Interviewer: What surface does this nanobody cover?

Designer: A face made mostly of beta strands, with adjoining loops, on the ATP synthase delta/epsilon subunit beta-sandwich domain protein from Varibaculum. Every structure and binding effect here is computed rather than measured.

Interviewer: The target sequence is: MSSLSVKVVTRSGELFSGQAGFVSLPTTEGSLGILPGHLPFFGTITAGNVKVGMKENDPDARVFEVVPGFVSVDDDRVTIVVDGL

The starting nanobody is: DVQLVESGGGLVQAGGSLRLSCAASGFTFDDDLDYWGRQAPGKGREWVSGIIGDDSGTAYASSVKGRFTISRDNAKNTLYLQMNNLKPEDTALYYCARVVAEDSEPAKMYWGQGTQVTVSS

This is the structural model for those sequences.
């Protein structure tokens, strides 16, 4: 079973670095879910909650309140960059 | 030593254009993730536009989409932001940044000191 390699990056370092089965991103069109095998994607995220967990609605998911930023997804790597924190 | 140095800012009237440059030293712009951010007076930093890969992936904040164009010239080790149809709300300190995200090491962000853009009405 594939997993995502997730980094949440700020000017002061990483808020998160680890493996996950699901990432939820806030976008202007609502929450966007990223699963292993997701096609390459480079786009924007809005202020809101980023969730990193084993599955959608994971009660143990890590939740990060973020400012607007962007995300790169490629080869099961998810790099989330938020500049304003 | 890693450095990013922005230039090309200045005072411009609303509707005008500027082209910002970001010269890199101590590393080469490559397939890494680079972006322009800005900080308006009395406000937090905000992301403006990003680029990944040679020329395949660009993204823009909604407030600048259609007016700004990010590009990168790897031969000149330089990142650009073409800003057209400038508005007073675009007034800010503009800075470039690079995110280095390696699999086995903590990700690192590098940024320049910025270049001021002031748009008068």

Numbering runs sequentially along each chain, not by an antibody scheme. Each variant alters the parent sequence, meaning the best binder so far.

Take threonine in place of Tyr35, a CDR1 residue that rests against target Phe70 and Asp83 and hydrogen-bonds to the latter. Is this variant at least as good as the parent?

Designer: No, it is predicted to fall short. Threonine keeps target Phe70 but loses Asp83, probably because its hydroxyl cannot reach as far.

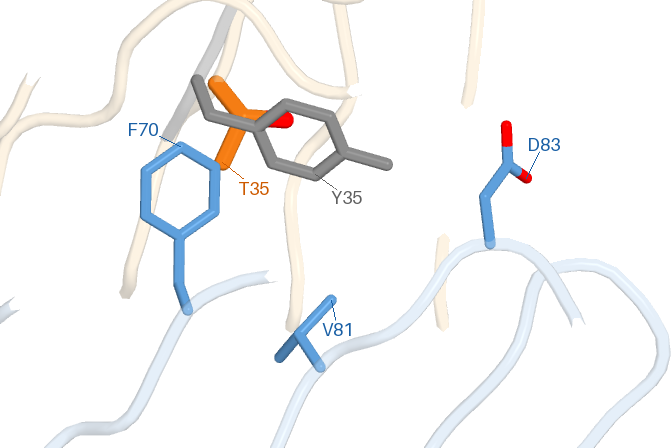
Threonine in place of Tyr35 near target Phe70, Val81 and Asp83, with the old side chain gray, the new one orange and target residues blue. Each close-up shows one of several predicted models, with close polar atoms joined by dashes; the description keeps to bonds found in a majority of the models.

Interviewer: Would leucine in place of Met109, which lies against target Thr10 and Arg11 from CDR3, beat the parent?

Designer: Yes, according to the prediction, and it is carried forward. Leucine keeps those contacts and adds target Asp83, while binder Pro106 meets target Glu14. Its branched, less flexible side chain may fit more snugly.

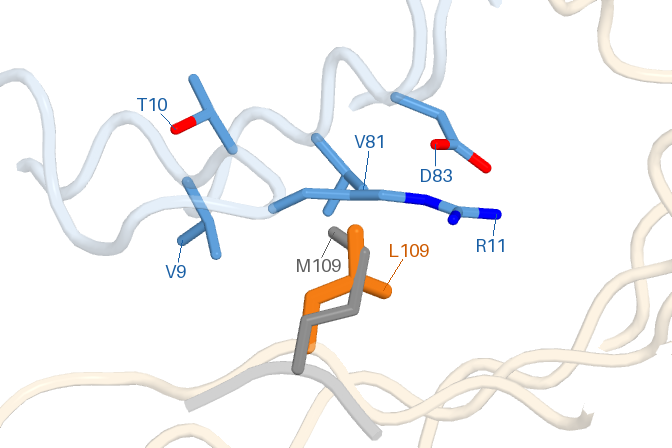
Leucine in place of Met109, near target Thr10, Arg11 and Asp83.

Interviewer: Binder Ala107 touches target Val9 and Glu14, with a backbone hydrogen bond to Glu14. Should valine in its place enhance or reduce affinity?

Designer: It is expected to reduce it. Valine keeps those interactions, but others go, including binder Glu102's backbone bond to target Lys7. The added bulk may displace CDR3.

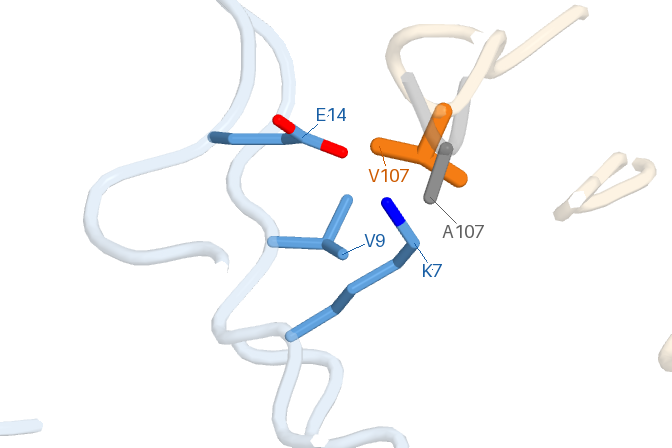
Valine in place of Ala107, near target Lys7, Val9 and Glu14.

Interviewer: Consider phenylalanine in place of both Leu33 and Tyr35, alanine in place of Glu102 and tyrosine in place of Pro106. On the target, Leu33 touches Phe42, Phe70 and Val81, Tyr35 holds Phe70 and Asp83, Glu102 bonds to Lys7, and Pro106 meets Glu14. A gain or a loss?

Designer: A large predicted loss, with no reliable placement of the binder. Removing Tyr35's hydroxyl may contribute, but no substitution can be singled out.

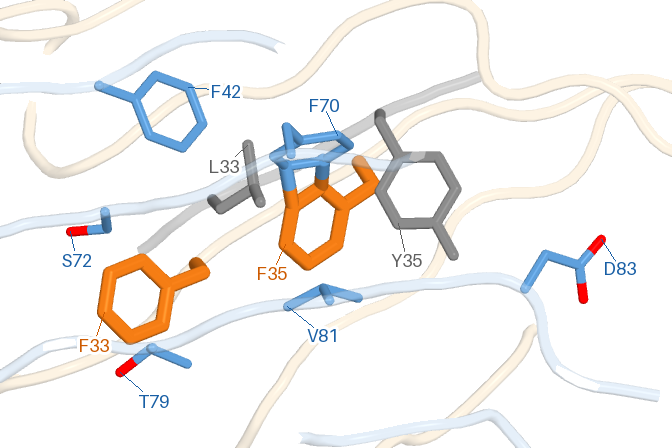
Phenylalanine in place of Leu33 and Tyr35, near target Phe42, Phe70 and Asp83.

Interviewer: Now valine in place of Gly57 and Thr58, histidine in place of Ala107 and phenylalanine in place of Lys108. The first two graze target Phe42, Ala107 sits on target Val9 and Glu14, and Lys108 brushes that valine. Stronger or weaker?

Designer: Much weaker in the prediction, and the bound arrangement is uncertain. Larger side chains may crowd both CDR2 and CDR3.

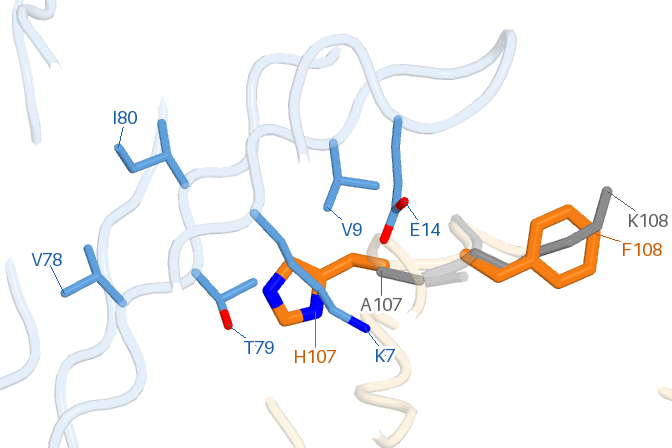
Histidine in place of Ala107 and phenylalanine in place of Lys108, overlaid on the parent's pose near target Val9 and Glu14.

Interviewer: How does tyrosine in place of Gly57 alone rank, given that glycine only skims target Phe42?

Designer: Below the parent, as modelled. Tyrosine does settle against Phe42, so the contacts don't explain the drop. CDR2 may need glycine's backbone freedom.

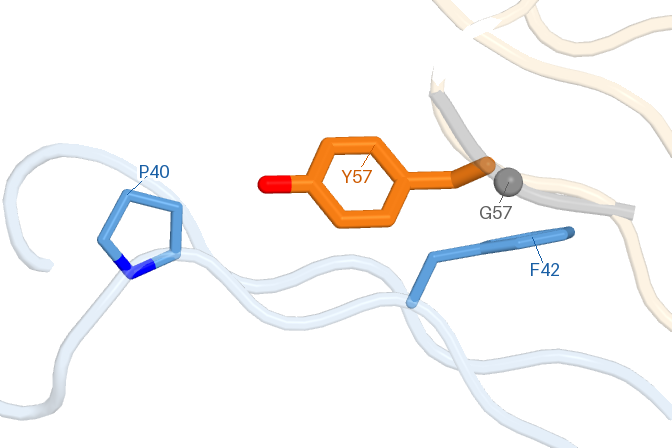
Tyrosine in place of Gly57, near target Pro40 and Phe42.

Interviewer: Does proline in place of Ala107, the residue on target Val9 and backbone-bonded to Glu14, at least match the parent?

Designer: No, it is predicted to fall far short, without a dependable pose. Proline lacks an amide hydrogen and restricts the backbone, which could disrupt the pairing with target Glu14.

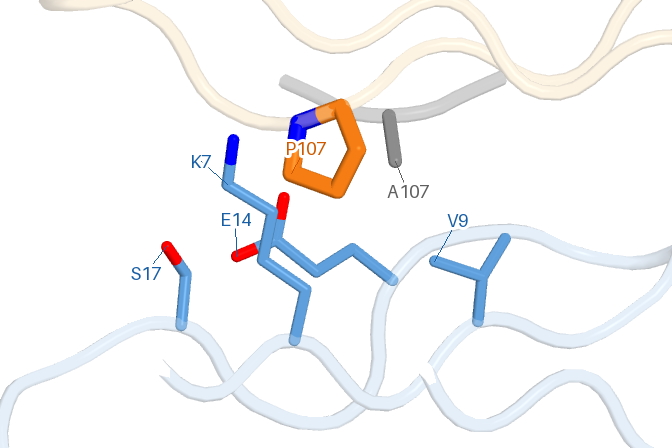
Proline in place of Ala107, near target Val9 and Glu14.

Interviewer: Binder Asp103 forms a salt bridge with target Arg77. Would glutamine in its place outperform the parent?

Designer: Probably not; they are predicted to be about even, so the parent stays. Glutamine only brushes target Lys7 and Arg77, suggesting this bridge contributes little.

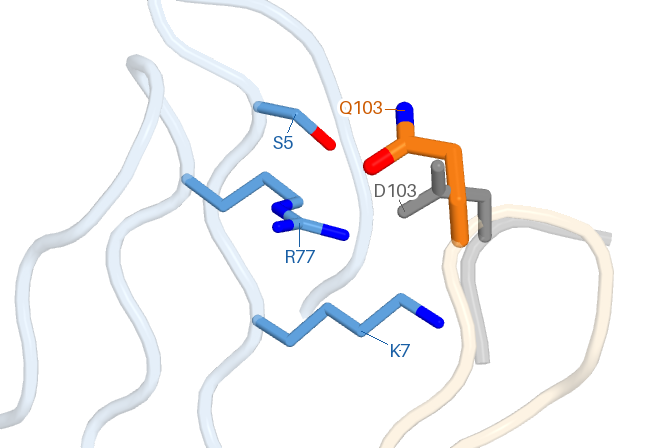
Glutamine in place of Asp103, near target Lys7 and Arg77.

Interviewer: Does aspartate in place of Glu102, whose backbone bonds to target Lys7, raise or lower affinity?

Designer: Neither is expected, and Glu102 stays. The bond persists, presumably because it does not depend on side-chain length.

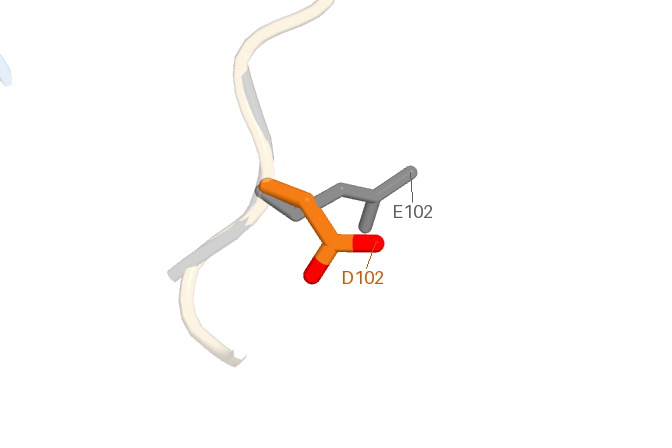
Aspartate in place of Glu102, with no target residue close enough to show.

Interviewer: Take tryptophan in place of Ile52, isoleucine in place of Gly57, arginine in place of Glu105 and asparagine in place of Pro106. Ile52 rests on target Phe42, which Gly57 skims; Glu105's backbone bonds to target Lys7, and Pro106 touches target Glu14. Gain or loss?

Designer: A large computed loss. The complex is too uncertain to read contacts from, though crowding around target Phe42 is one possible cause.

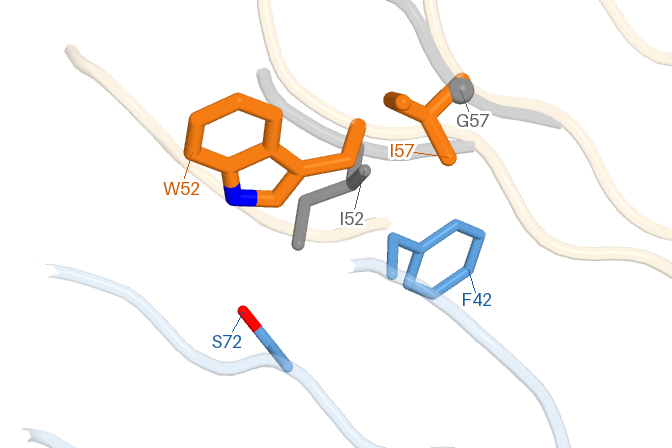
Tryptophan in place of Ile52 and isoleucine in place of Gly57, overlaid on the parent's pose near target Phe42 and Ser72.

Interviewer: And lysine in place of Ile52 alone, at that same contact with target Phe42: stronger or weaker?

Designer: A stronger predicted binder, and the new parent sequence. Lysine still lies against Phe42 and adds a salt bridge to target Asp74. Its hydrocarbon stem and charged tip seem suited to a ring beside an acid. Binder Leu33 also trades target Phe42 for Ser72 and Thr79.

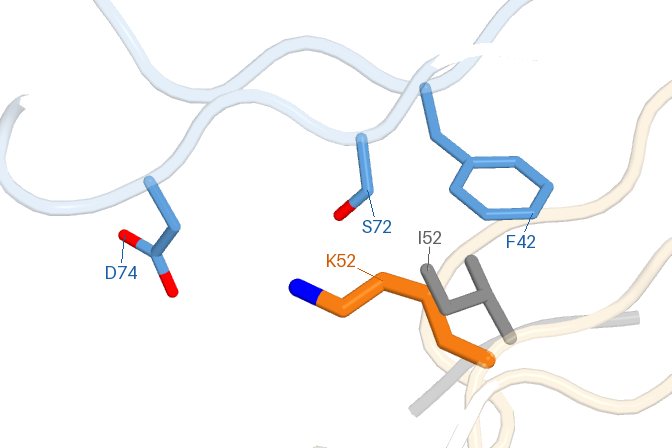
Lysine in place of Ile52, near target Phe42, Ser72 and Asp74.

Interviewer: How about serine in place of Phe29 and Asp30, tyrosine in place of Asp32 and glycine in place of Asp55? None of the originals consistently touches the target. Where does that rank?

Designer: About level in predicted binding, so the parent stays. The replacements make no lasting contact either, which probably explains the tolerance.

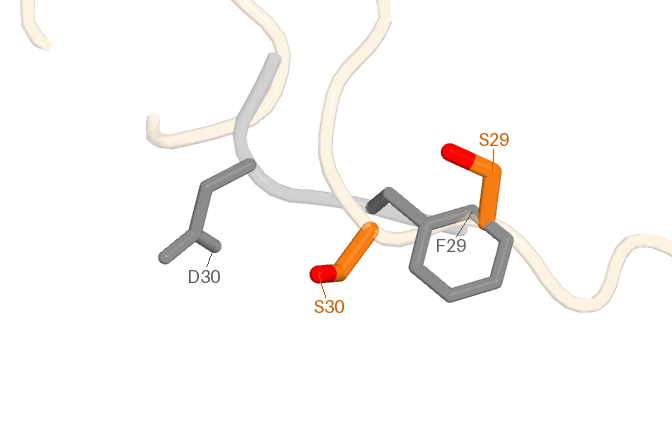
Serine in place of Phe29 and Asp30, with no target residue close enough to show.

Interviewer: Binder Lys52 engages target Phe42 and Asp74. Is methionine in its place at least as good?

Designer: No, it is expected to fall short. Methionine keeps Phe42 but cannot form the salt bridge. Together with the isoleucine result, that suggests the charge matters.

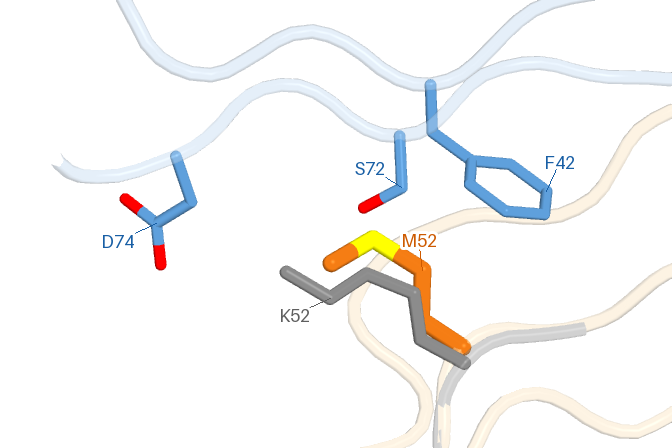
Methionine in place of Lys52, near target Phe42 and Asp74.

Interviewer: Consider asparagine in place of Ile51, threonine in place of Lys52, proline in place of Gly57 and glycine in place of Ala59. All four at least graze target Phe42; Lys52 also bridges to target Asp74, and Ala59 touches target Gly43. Would this beat the parent?

Designer: No, it is predicted to trail far behind. Of the four, only Gly59 still brushes the target, and binder Tyr35 and Arg45 lose their hydrogen bonds to target Asp83. Releasing CDR2 may shift the whole binder.

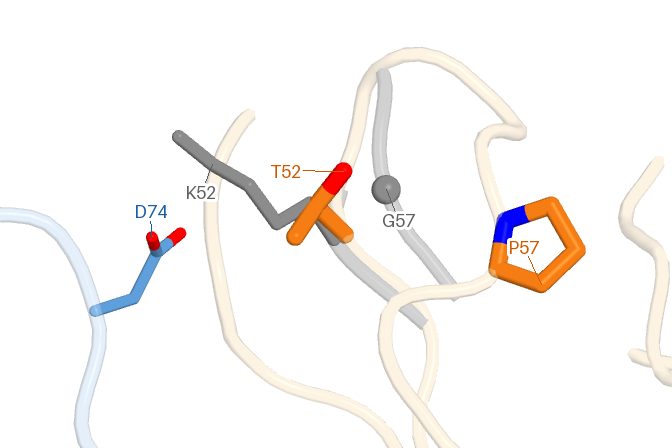
Threonine in place of Lys52 and proline in place of Gly57 near target Asp74, with the parent overlaid on the variant's pose.

Interviewer: Next, serine in place of Asp30, phenylalanine in place of Leu33, alanine in place of Gly53 and aspartate in place of Val100. Only Leu33 has steady contacts, with target Phe70, Ser72 and Thr79. Is affinity enhanced or reduced?

Designer: It is expected to be greatly reduced. Phenylalanine touches target Phe42, Phe70, Ser72 and Val81, but binder Lys52 loses its salt bridge. The ring may disturb that area, though its effect is not isolated.

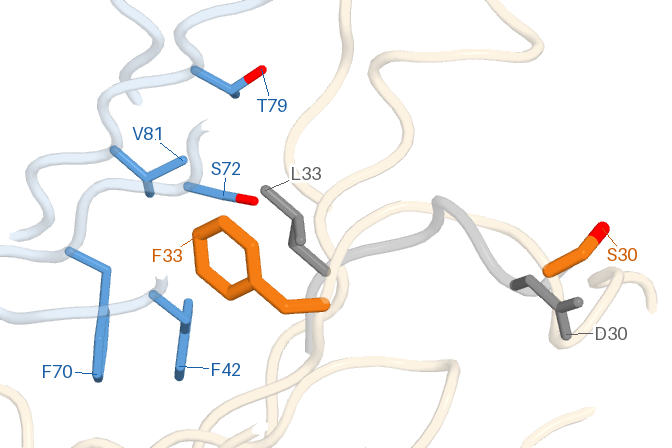
Phenylalanine in place of Leu33 and serine in place of Asp30, with target Phe42, Phe70 and Ser72.

Interviewer: Take serine in place of Phe29, tyrosine in place of Asp32, leucine in place of Ala101 and aspartate in place of Ser104. Ala101 skims target Lys7 and Thr79; the others have no regular contact. Gain or loss?

Designer: A predicted gain, and all four carry forward. Leucine only grazes target Arg77 and Thr79, and binder Glu102 loses its bond to target Lys7, so the contacts don't explain the improvement. No single substitution can take the credit.

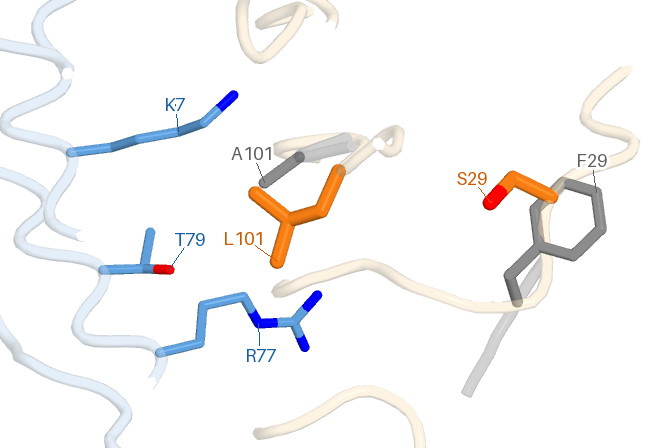
Leucine in place of Ala101 and serine in place of Phe29, with target Lys7, Arg77 and Thr79.

Interviewer: Now histidine in place of Leu33, leucine in place of Gly50, phenylalanine in place of Gly57 and tyrosine in place of Leu109. Leu33 meets target Phe70, Ser72 and Thr79, both glycines skim target Phe42, and Leu109 touches target Arg11. Stronger or weaker?

Designer: Far weaker, as computed. Histidine hydrogen-bonds to target Ser72 and all four make contacts, but binder Trp47 leaves target Phe70 and binder Ala59 leaves target Phe42. The bulk may pry existing packing apart.

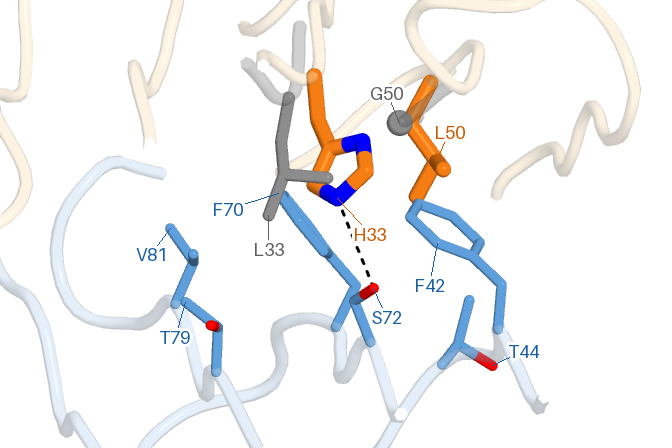
Histidine in place of Leu33 and leucine in place of Gly50, near target Phe42, Phe70 and Ser72.

Interviewer: Where would you rank aspartate in place of Leu33, glycine in place of Asp55 and Asp104, and glutamate in place of Val100? Again only Leu33 holds the target, at Phe70, Ser72 and Thr79.

Designer: Far below the parent in predicted binding. Aspartate bonds to target Ser72 but gives up leucine's packing, and binder Tyr35 loses target Asp83. A charge on this largely nonpolar patch is probably costly, though the other substitutions may contribute.

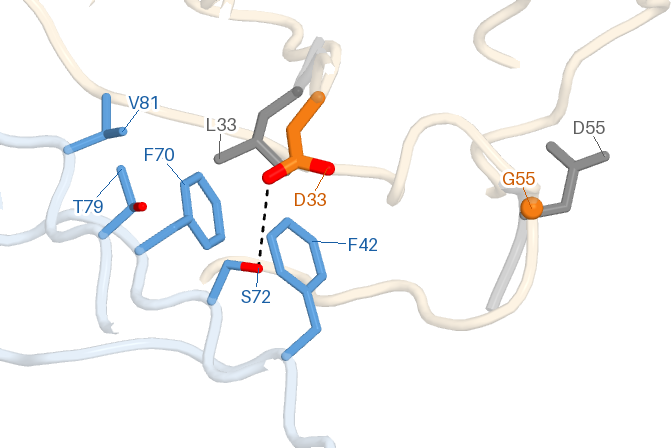
Aspartate in place of Leu33 and glycine in place of Asp55, with target Phe70, Ser72 and Thr79.

Interviewer: Consider tyrosine in place of Gly50 and Lys52, glutamate in place of Pro106 and glutamine in place of Ala107. On the target, Gly50 skims Phe42, Lys52 holds Phe42 and Asp74, Pro106 grazes Lys7 and Glu14, and Ala107 engages Val9 and Glu14. Does this at least equal the parent?

Designer: No, it is predicted to fall far short, with no trustworthy pose. Losing lysine's charge and enlarging position 107 are plausible causes that cannot be separated here.

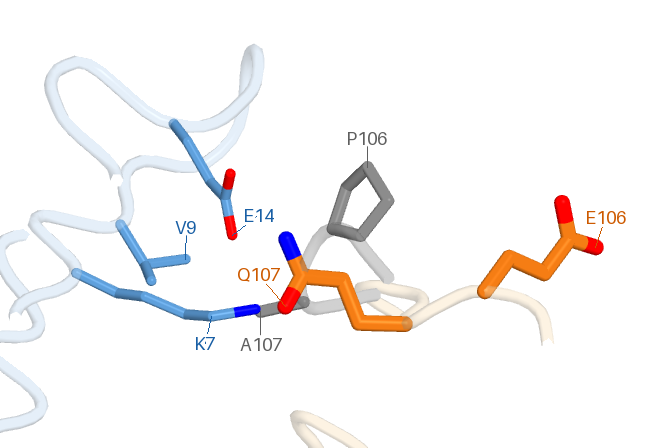
Glutamine in place of Ala107 and glutamate in place of Pro106, overlaid on the parent's pose near target Lys7, Val9 and Glu14.

Interviewer: Which design ranks highest overall?

Designer: The one carrying Ser29, Tyr32, Lys52, Leu101, Asp104 and Leu109. It is predicted to bind far better than the start, with a confidently modelled interface. Its sequence is: DVQLVESGGGLVQAGGSLRLSCAASGFTSDDYLDYWGRQAPGKGREWVSGIKGDDSGTAYASSVKGRFTISRDNAKNTLYLQMNNLKPEDTALYYCARVVLEDDEPAKLYWGQGTQVTVSS

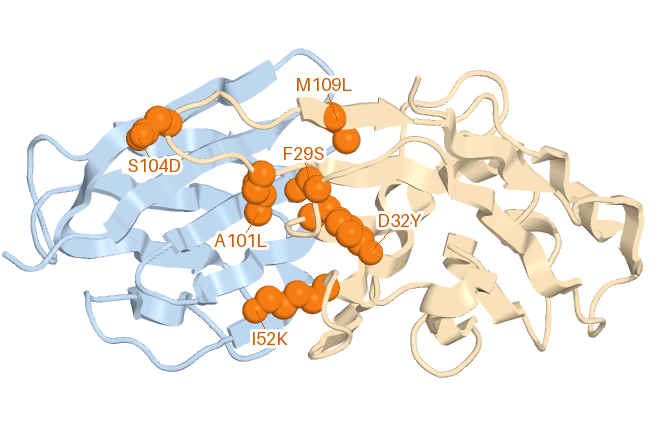
The final complex, with the target pale blue, the binder pale orange and side chains that differ from the start as orange spheres.

Interviewer: What does this target want from a binder?

Designer: The predictions favor nonpolar packing around target Phe70 and Val81, supplied by binder Leu33, Tyr35, Trp47 and Val99. Beside that patch, target Asp83 takes hydrogen bonds from binder Tyr35 and Tyr95 and a salt bridge from Arg45, while binder Leu109 and Trp111 lie against target Arg11. The framework residues and Val99 are never varied, so their roles rest on modelled contacts alone.

At binder position 52, the predictions favor a long, positive side chain spanning target Phe42 and Asp74. They prefer leucine to methionine at 109, glycine at 57, and a small alanine at 107, whose backbone bonds to target Glu14. The salt bridge from binder position 103 appears dispensable.

They disfavor shortening Tyr35, removing the charge at 52, and putting proline or extra bulk at 107. Aromatic or charged residues at 33 and large ones at 50 also look risky, though that evidence comes only from combined substitutions. Above all, they disfavor adding bulk that wins new contacts at the expense of those already in place.